Biochemist: What is the target, and what are we starting from?

Structural biologist: The target is a DUF3006 domain-containing protein from Exiguobacterium, possibly just one domain of it; DUF marks a domain of unknown function. The binder is a nanobody, a single antibody domain that usually grips its target through three loops, CDR1 to CDR3.

Target sequence: MVTFTGYIVELEPTRMRVAPNLDANPFDGIVFHWEEPLREDETPLAVGQQVRVEHDEKMTRSLPPQATAHRIDVL

Starting nanobody: QVQLVESGGGLVQAGGSLRLSCAASRSIFPPLVMGWYRQAPGKQRELVADIFVNGLEIYADSVKGRFTIARDNAKNTAYLQMNSLKPEDTAVYYCNAALDEDPENELWGQGTQVTVSS

A model of the two together, with the target as the first chain:
Amino acid sequence: MVTFTGYIVELEPTRMRVAPNLDANPFDGIVFHWEEPLREDETPLAVGQQVRVEHDEKMTRSLPPQATAHRIDVL
Amino acid sequence: QVQLVESGGGLVQAGGSLRLSCAASRSIFPPLVMGWYRQAPGKQRELVADIFVNGLEIYADSVKGRFTIARDNAKNTAYLQMNSLKPEDTAVYYCNAALDEDPENELWGQGTQVTVSS
Repeated sequence: MVTFTGYIVELEPTRMRVAPNLDANPFDGIVFHWEEPLREDETPLAVGQQVRVEHDEKMTRSLPPQATAHRIDVL
Repeated sequence: QVQLVESGGGLVQAGGSLRLSCAASRSIFPPLVMGWYRQAPGKQRELVADIFVNGLEIYADSVKGRFTIARDNAKNTAYLQMNSLKPEDTAVYYCNAALDEDPENELWGQGTQVTVSS
């Protein structure tokens, strides 16, 4: 189990980039992907929110790395 | 041929500290990722910590706040500072380096035993 806490700096329907700081460059942070209905009944995500993401250990070898999210909590 | 050489393992009492080092056997281009995995008897190998060439640090939840990873790119070396050790941390710790985006371009160390007694 791995969790990452940061700010949403890019957001798409089932994909987001989360970085330690809001002024991140394009290579900072982690890109998270998930499958619906992970957030079907939850408050919509928005750029600028601080989130805690529970994700797989396995990540792509890229900058930013990519990982599958299993839980997203808005903090 | 490049090898990763781990050092710093051993026996320590619960609450103690150890510092692992992992160095490449010769100078190489800084790996995209360096880090540690661990495997306890009868368990699958699991991530402990990774550090990316741009400084991004990833920790398993079980070690957050207790372990700190660092790297020195000029020395091709990664370090894992392990504080507040618990018996559950007992495992063989393996250094890993992902050289680039190609999954075949990676190196593994032979492992160093960390044993934490209660």

Both chains are numbered sequentially from their first residue. The structures and the binding changes alike come from a prediction model, and nothing here has been measured in a lab.

Biochemist: What does the site look like?

Structural biologist: It joins a strand region, with the target's Val2, Thr3, Phe4 and Ile30, to loops that include Met1, Phe27 to Gly29, and Glu57 to Pro65. Much of it is greasy, but the target's Arg61 brings a positive charge, with Lys58 nearby. In the starting model, the binder's Leu56 and Ile58 cover Phe4 and Ile30, while its Asp61 and Lys64 hydrogen-bond to Thr3.

Biochemist: The first round has two changes: tryptophan in place of Phe52 in CDR2, and arginine in place of Glu106 in CDR3. What do the old residues do?

Structural biologist: Phe52 rests on the target's Leu63 and Pro65, and Glu106 forms a salt bridge with Arg61. With both changes, the nanobody is a far better predicted binder, and it becomes the baseline. Trp52 now reaches Met59 as well as Leu63 and Pro65, and hydrogen-bonds to the backbone of Ser62. Arg106 sits near Arg61, like charge beside like, while the binder's Asp50 gains a salt bridge with Arg61. A larger aromatic side chain probably suits this greasy patch, but the changes come together, so neither can be credited alone.

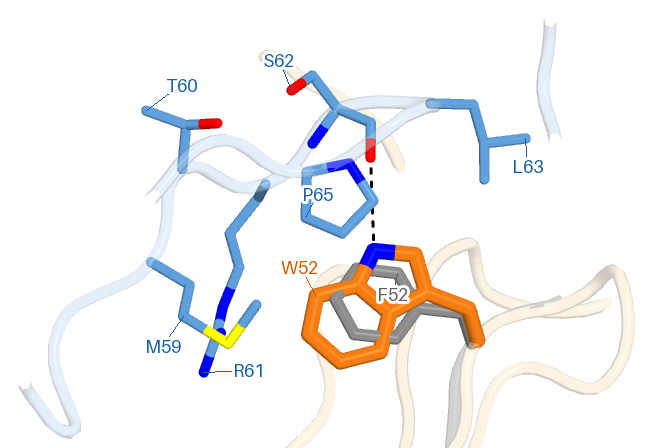
Tryptophan in place of Phe52, near the target's Met59, Ser62, Leu63 and Pro65, with the old side chain in gray, the new one in orange and the target's residues in blue. These views use one predicted model apiece and draw its polar contacts as dashes; only those that persist from model to model count as bonds in the text.

Biochemist: Next, two changes in CDR3: aspartate in place of Glu101 and tyrosine in place of Pro103. Glu101 lies against the target's Ser62, and Pro103 has no steady contact. What happens?

Structural biologist: Predicted affinity is far lower, so the baseline stays. The model doesn't settle on a reliable placement for this variant, so its contacts can't be read and the cause remains open.

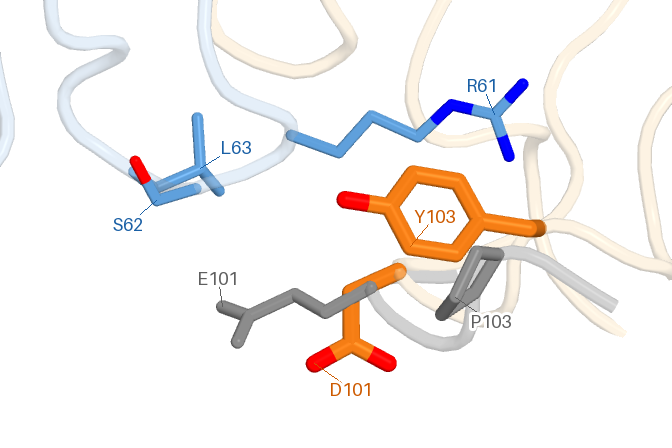
Aspartate in place of Glu101 and tyrosine in place of Pro103, near the target's Arg61, Ser62 and Leu63.

Biochemist: Now phenylalanine in place of Val33 in CDR1, with threonine in place of Asp50 in CDR2. What is at stake?

Structural biologist: Val33 only grazes the target's Arg61, whereas Asp50 holds it in a salt bridge. The pair is computed to be highly unfavorable, and the baseline is unchanged. Again there is no trustworthy pose. Threonine has no charge to offer Arg61, which may contribute, but the bulkier phenylalanine could matter just as much.

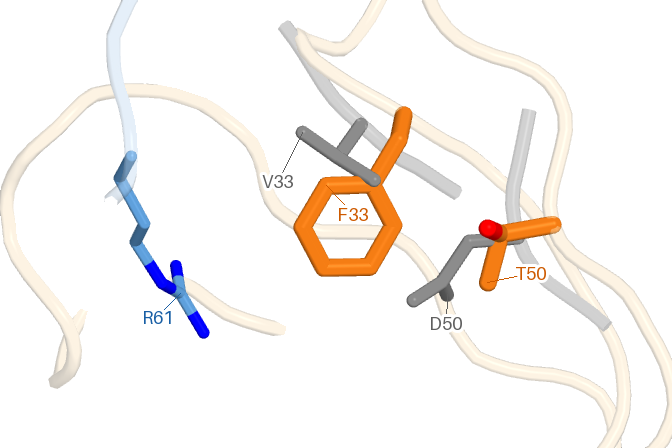
Phenylalanine in place of Val33 and threonine in place of Asp50, near the target's Arg61.

Biochemist: The next round has three changes: glycine in place of Leu32, glutamine in place of Asn54, and glycine in place of Glu101.

Structural biologist: Leu32, in CDR1, covers the target's Arg61 and Leu63. Asn54, in CDR2, makes only slight contact with Phe27, Asp28 and Leu63, and Glu101 touches Ser62. Together the changes are predicted to weaken binding greatly, so they are dropped. The variant's position is too uncertain to interpret. Glycine does remove the side chain at two contacting positions, a plausible part of the loss.

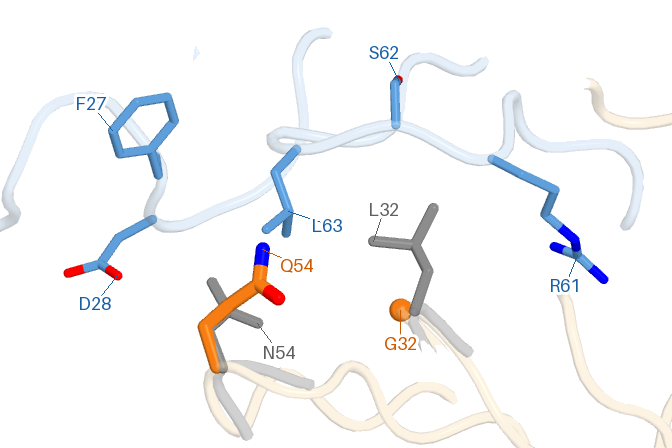
Glycine in place of Leu32 and glutamine in place of Asn54, with the variant laid onto the earlier design's pose near the target's Phe27, Asp28, Arg61, Ser62 and Leu63.

Biochemist: What if aspartate in place of Glu101 and tyrosine in place of Pro103 return, now with serine in place of Ala98? All three are in CDR3, and Ala98 rests on the target's Arg61.

Structural biologist: This trio is predicted to bind more tightly than the baseline and replaces it. Ser98 keeps its contact with Arg61 and adds a hydrogen bond. Asp101 pairs backbone to backbone with Arg61 and still touches Ser62, while Tyr103 lies on Lys58 and Arg61. The same aspartate and tyrosine fare far worse beside Ala98, so serine makes the difference in their company, perhaps because its hydroxyl can hydrogen-bond. Whether it would help alone is untested.

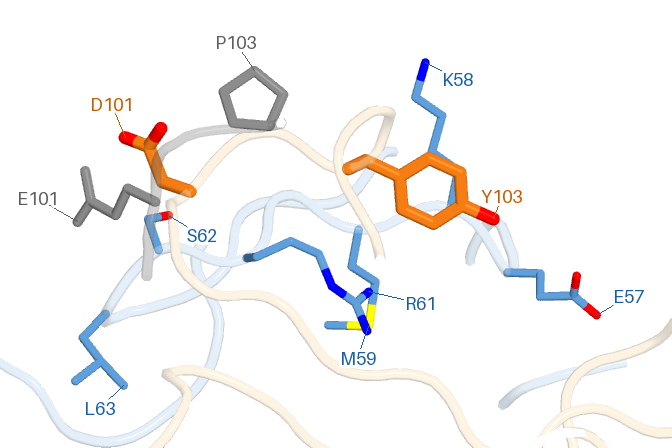
Aspartate in place of Glu101 and tyrosine in place of Pro103, near the target's Lys58, Arg61 and Ser62.

Biochemist: From that baseline, take lysine in place of Ile28, proline in place of Tyr103, and glutamate in place of Arg106.

Structural biologist: Ile28, in CDR1, has no steady contact. Tyr103 covers the target's Lys58 and Arg61, and Arg106 only brushes Arg61. The result is a poorer predicted binder, and the baseline holds. Glu106 does form a salt bridge with Arg61, but Pro103 makes only slight contact there, and Asp50 loses its own salt bridge. Giving up the broad aromatic side chain may cost more than the new charge pair returns, though the round can't separate the changes.

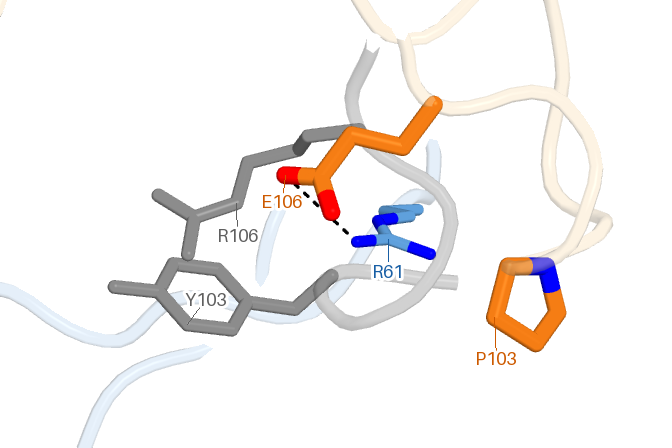
Proline in place of Tyr103 and glutamate in place of Arg106, with the old binder laid onto the new pose near the target's Arg61.

Biochemist: Back to CDR1: glutamine in place of Leu32 and glutamate in place of Val33. In the baseline, Leu32 grazes the target's Arg61 and Val33 rests on it. Could a negative charge help here?

Structural biologist: The model says otherwise: the pair is predicted to destabilize the complex strongly, and neither change is kept. No dependable pose emerges to show why. Both swaps put polar groups where greasy ones sat, which may not suit this spot even with an arginine nearby.

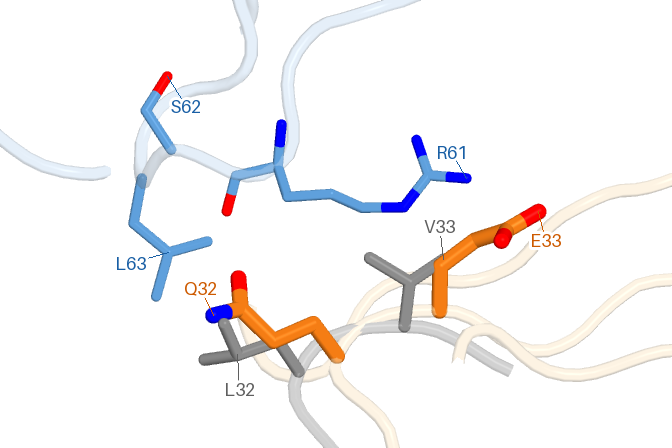
Glutamine in place of Leu32 and glutamate in place of Val33, near the target's Arg61, Ser62 and Leu63.

Biochemist: Then three prolines, in place of Val33, Asp100 and Tyr103.

Structural biologist: Val33 and Tyr103 both lie on the target's Arg61, Tyr103 also covers Lys58, and Asp100 in CDR3 has only a marginal contact with Arg61. With all three replaced, the design is a far poorer predicted binder, and the baseline remains. Its placement is unreliable. Proline is rigid and may disturb the loops, but the model can't say which one matters.

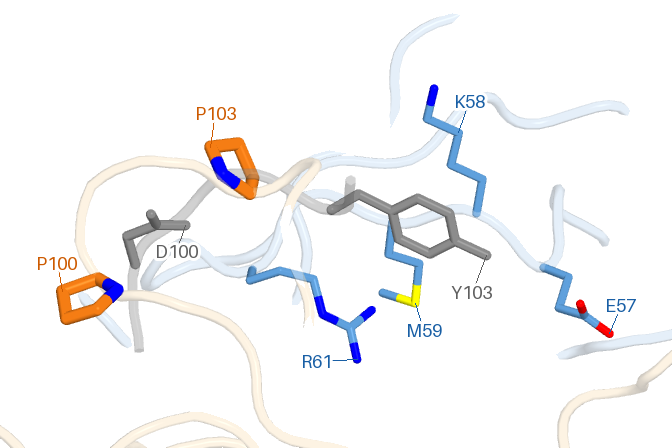
Proline in place of Asp100 and of Tyr103, with the variant laid onto the earlier design's pose near the target's Lys58 and Arg61.

Biochemist: What about lysine in place of Ile28 and glutamate in place of Phe29, both in CDR1?

Structural biologist: Neither old residue has a steady contact with the target. Predicted affinity is about the same, so the baseline doesn't move. The new side chains make no steady contact either, which fits the flat result.

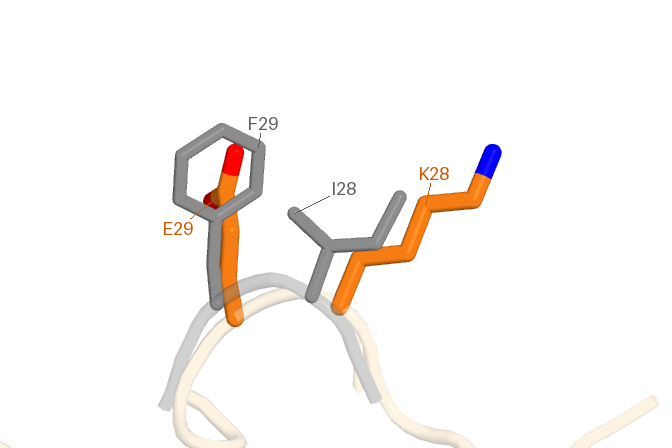
Lysine in place of Ile28 and glutamate in place of Phe29, with no target residue close enough to be drawn.

Biochemist: Now CDR3 again: aspartate in place of Ser98, glutamate in place of Asp101, and proline in place of Tyr103. What do they replace?

Structural biologist: They replace Ser98's hydrogen bond to the target's Arg61, Asp101's backbone pairing with Arg61 and touch on Ser62, and Tyr103's cover over Lys58 and Arg61. The trio is computed to be far less favorable than the baseline, which stays. Asp98 gains a salt bridge with Arg61, yet Glu101 hardly meets the target and Pro103 has no steady contact. One more charge pair apparently doesn't make up for those losses.

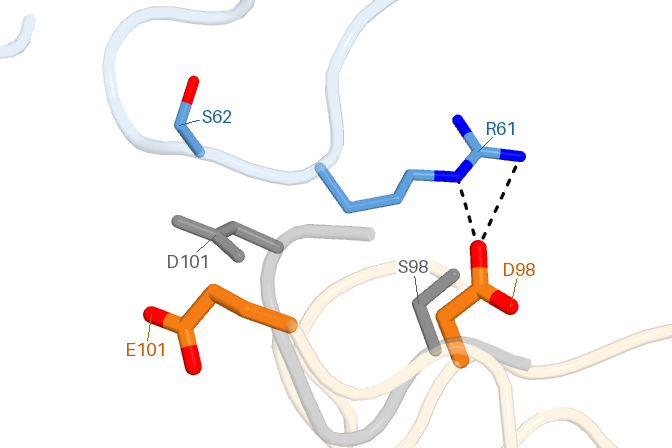
Aspartate in place of Ser98 and glutamate in place of Asp101, near the target's Arg61 and Ser62.

Biochemist: Next, isoleucine in place of the binder's Glu57 in CDR2, and aspartate in place of Glu104 in CDR3.

Structural biologist: The binder's Glu57 has no steady contact, while Glu104 forms a salt bridge with the target's Lys58. Binding is predicted to be essentially unchanged, so the baseline is kept. Ile57 just grazes Phe4, and Asp104 has no steady contact. Aspartate is one carbon shorter, which may explain the lost salt bridge; losing it shows no clear net cost here.

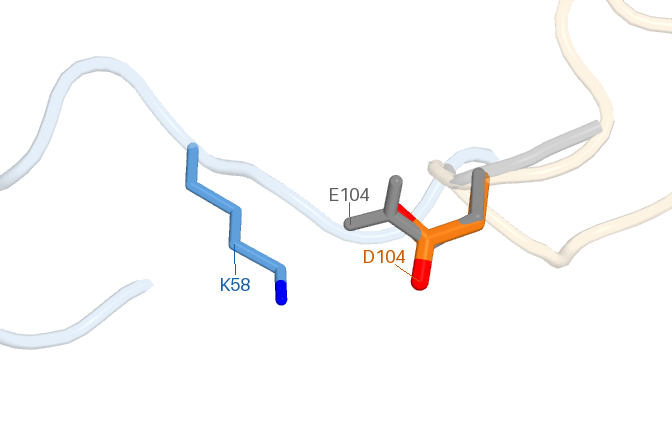
Aspartate in place of Glu104, near the target's Lys58.

Biochemist: Consider glutamate in place of Asp101, proline in place of Tyr103, and glutamate in place of Arg106.

Structural biologist: Asp101 and Tyr103 have the contacts described before, and Arg106 only brushes the target's Arg61. The combination is predicted to bind far more weakly, leaving the baseline in place. Glu106 again forms a salt bridge with Arg61, but Glu101 keeps only faint contacts and Pro103 none that is steady. The loss of aromatic cover is again a likely contributor, not a proven one.

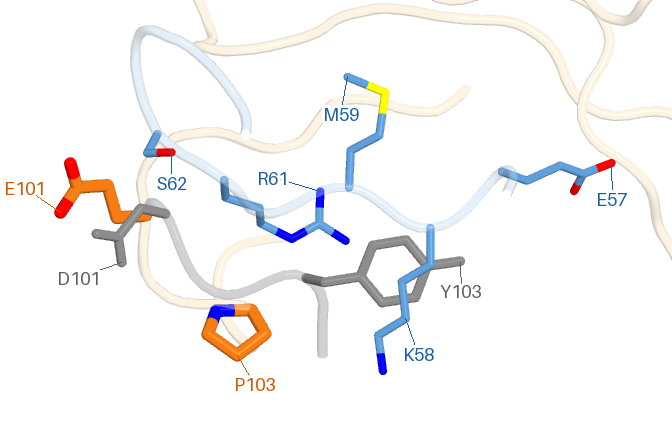
Glutamate in place of Asp101 and proline in place of Tyr103, near the target's Lys58, Arg61 and Ser62.

Biochemist: Then leucine in place of Asp50, aspartate in place of Asn54, and phenylalanine in place of Glu104.

Structural biologist: Asp50 has its salt bridge with the target's Arg61, and Glu104 has one with Lys58. Asn54 hydrogen-bonds to the backbone of Phe27 and rests on Leu63. Predicted affinity falls sharply, and the changes are discarded. The pose is too uncertain to read. Replacing two acids that face basic residues may well hurt, but the three effects can't be separated.

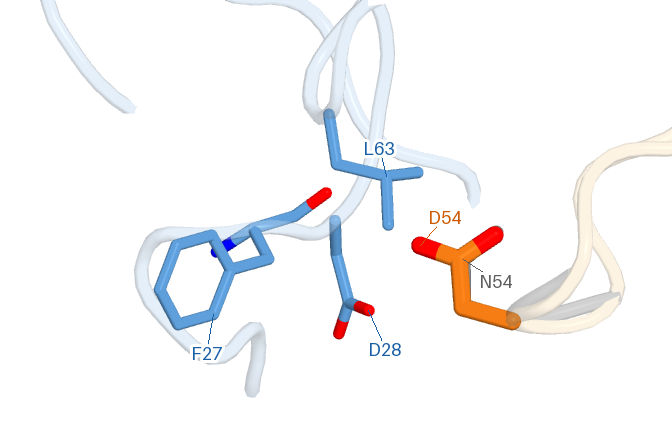
Aspartate in place of Asn54, with the variant laid onto the earlier design's pose near the target's Phe27, Asp28 and Leu63.

Biochemist: How about glutamate in place of Phe29, with isoleucine in place of Val53 in CDR2?

Structural biologist: Phe29 has no steady contact, and Val53 just reaches the target's Leu63. The pair is computed to be neutral, so the baseline stands. Glu29 remains clear of the target and Ile53 touches Leu63 as lightly as valine did, in line with the small effect. Asp50's salt bridge with Arg61 is missing from this model, so that contact may not be constant.

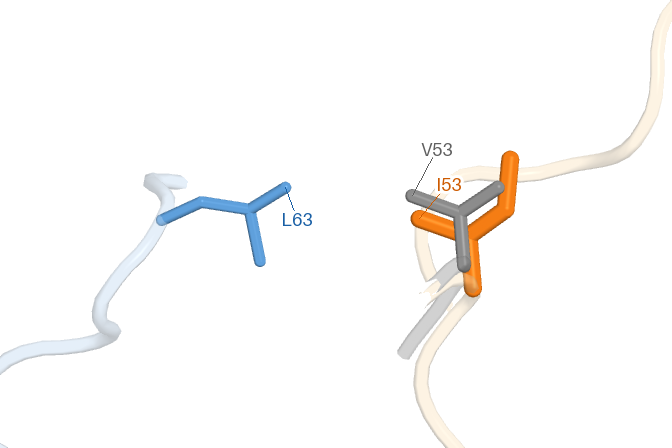
Isoleucine in place of Val53, near the target's Leu63.

Biochemist: Now asparagine in place of Val33, glutamate in place of Asp101, and serine in place of Tyr103.

Structural biologist: All three old residues touch the target's Arg61, and Tyr103 also covers Lys58. The new set is a much poorer predicted binder, and the baseline is retained. Asn33 and Ser103 have no steady contact, and Glu101 has only slight ones. Small, polar serine can't replace tyrosine's aromatic surface, a probable part of the loss.

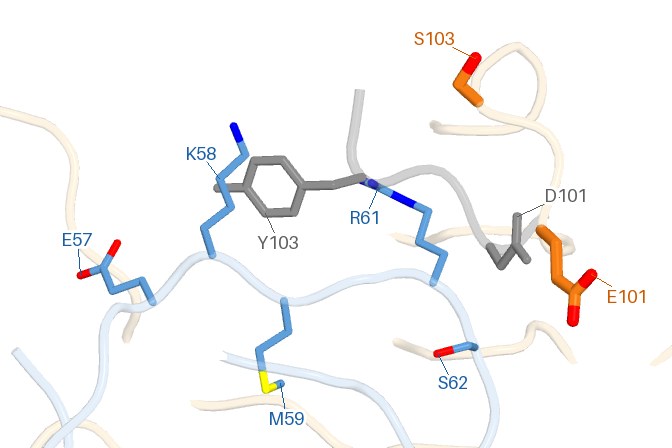
Glutamate in place of Asp101 and serine in place of Tyr103, near the target's Lys58, Arg61 and Ser62.

Biochemist: And glutamate in place of Phe29 together with aspartate in place of Glu104?

Structural biologist: Phe29 has no steady contact, and Glu104 pairs with the target's Lys58. The model sees no real difference in binding, so nothing is carried forward. Asp104 loses the salt bridge, again without a clear penalty.

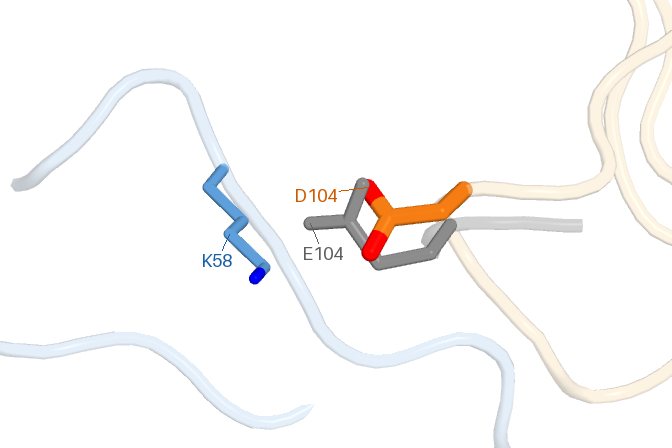
Aspartate in place of Glu104, near the target's Lys58.

Biochemist: So which design ends up best?

Structural biologist: The one with Trp52, Ser98, Asp101, Tyr103 and Arg106. It is predicted to bind far more tightly than the starting nanobody.

Final nanobody: QVQLVESGGGLVQAGGSLRLSCAASRSIFPPLVMGWYRQAPGKQRELVADIWVNGLEIYADSVKGRFTIARDNAKNTAYLQMNSLKPEDTAVYYCNASLDDDYENRLWGQGTQVTVSS

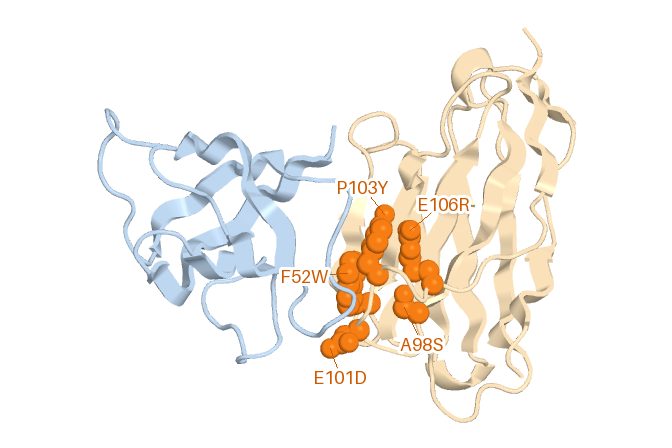
The whole final complex, with the target in pale blue, the binder in pale orange and the side chains that differ from the start as orange spheres.

Biochemist: What does this target want from a binder?

Structural biologist: The predictions favor a broad aromatic at binder position 52, over the target's Met59, Leu63 and Pro65, though tryptophan is only tested together with Arg106. Around the target's Arg61, they favor a CDR3 set: a small hydroxyl at 98, aspartate at 101 and tyrosine at 103. Every round that removes Tyr103 from this set scores poorer, always alongside other changes.

Biochemist: And the rest of the interface?

Structural biologist: Keep greasy residues at 32 and 33, with valine at 33, where phenylalanine, glutamate, proline and asparagine all appear in failing combinations. Keep Asp50 and Asn54 too, with the same caution about combined changes. Leu56 and Ile58 cover the greasy strand region, and Asp61 and Lys64 bond to Thr3; these are never varied, so their value is inferred from contacts alone.

Biochemist: What should a designer avoid?

Structural biologist: Avoid trading shape and aromatic cover for one more charge facing Arg61: acids at 98 or 106 do form salt bridges there, yet those designs are predicted to be poorer. Positions 28, 29 and 53 look tolerant of the changes tried, and shortening Glu104 to aspartate costs little. Those are places for adjusting other properties, not for seeking predicted affinity.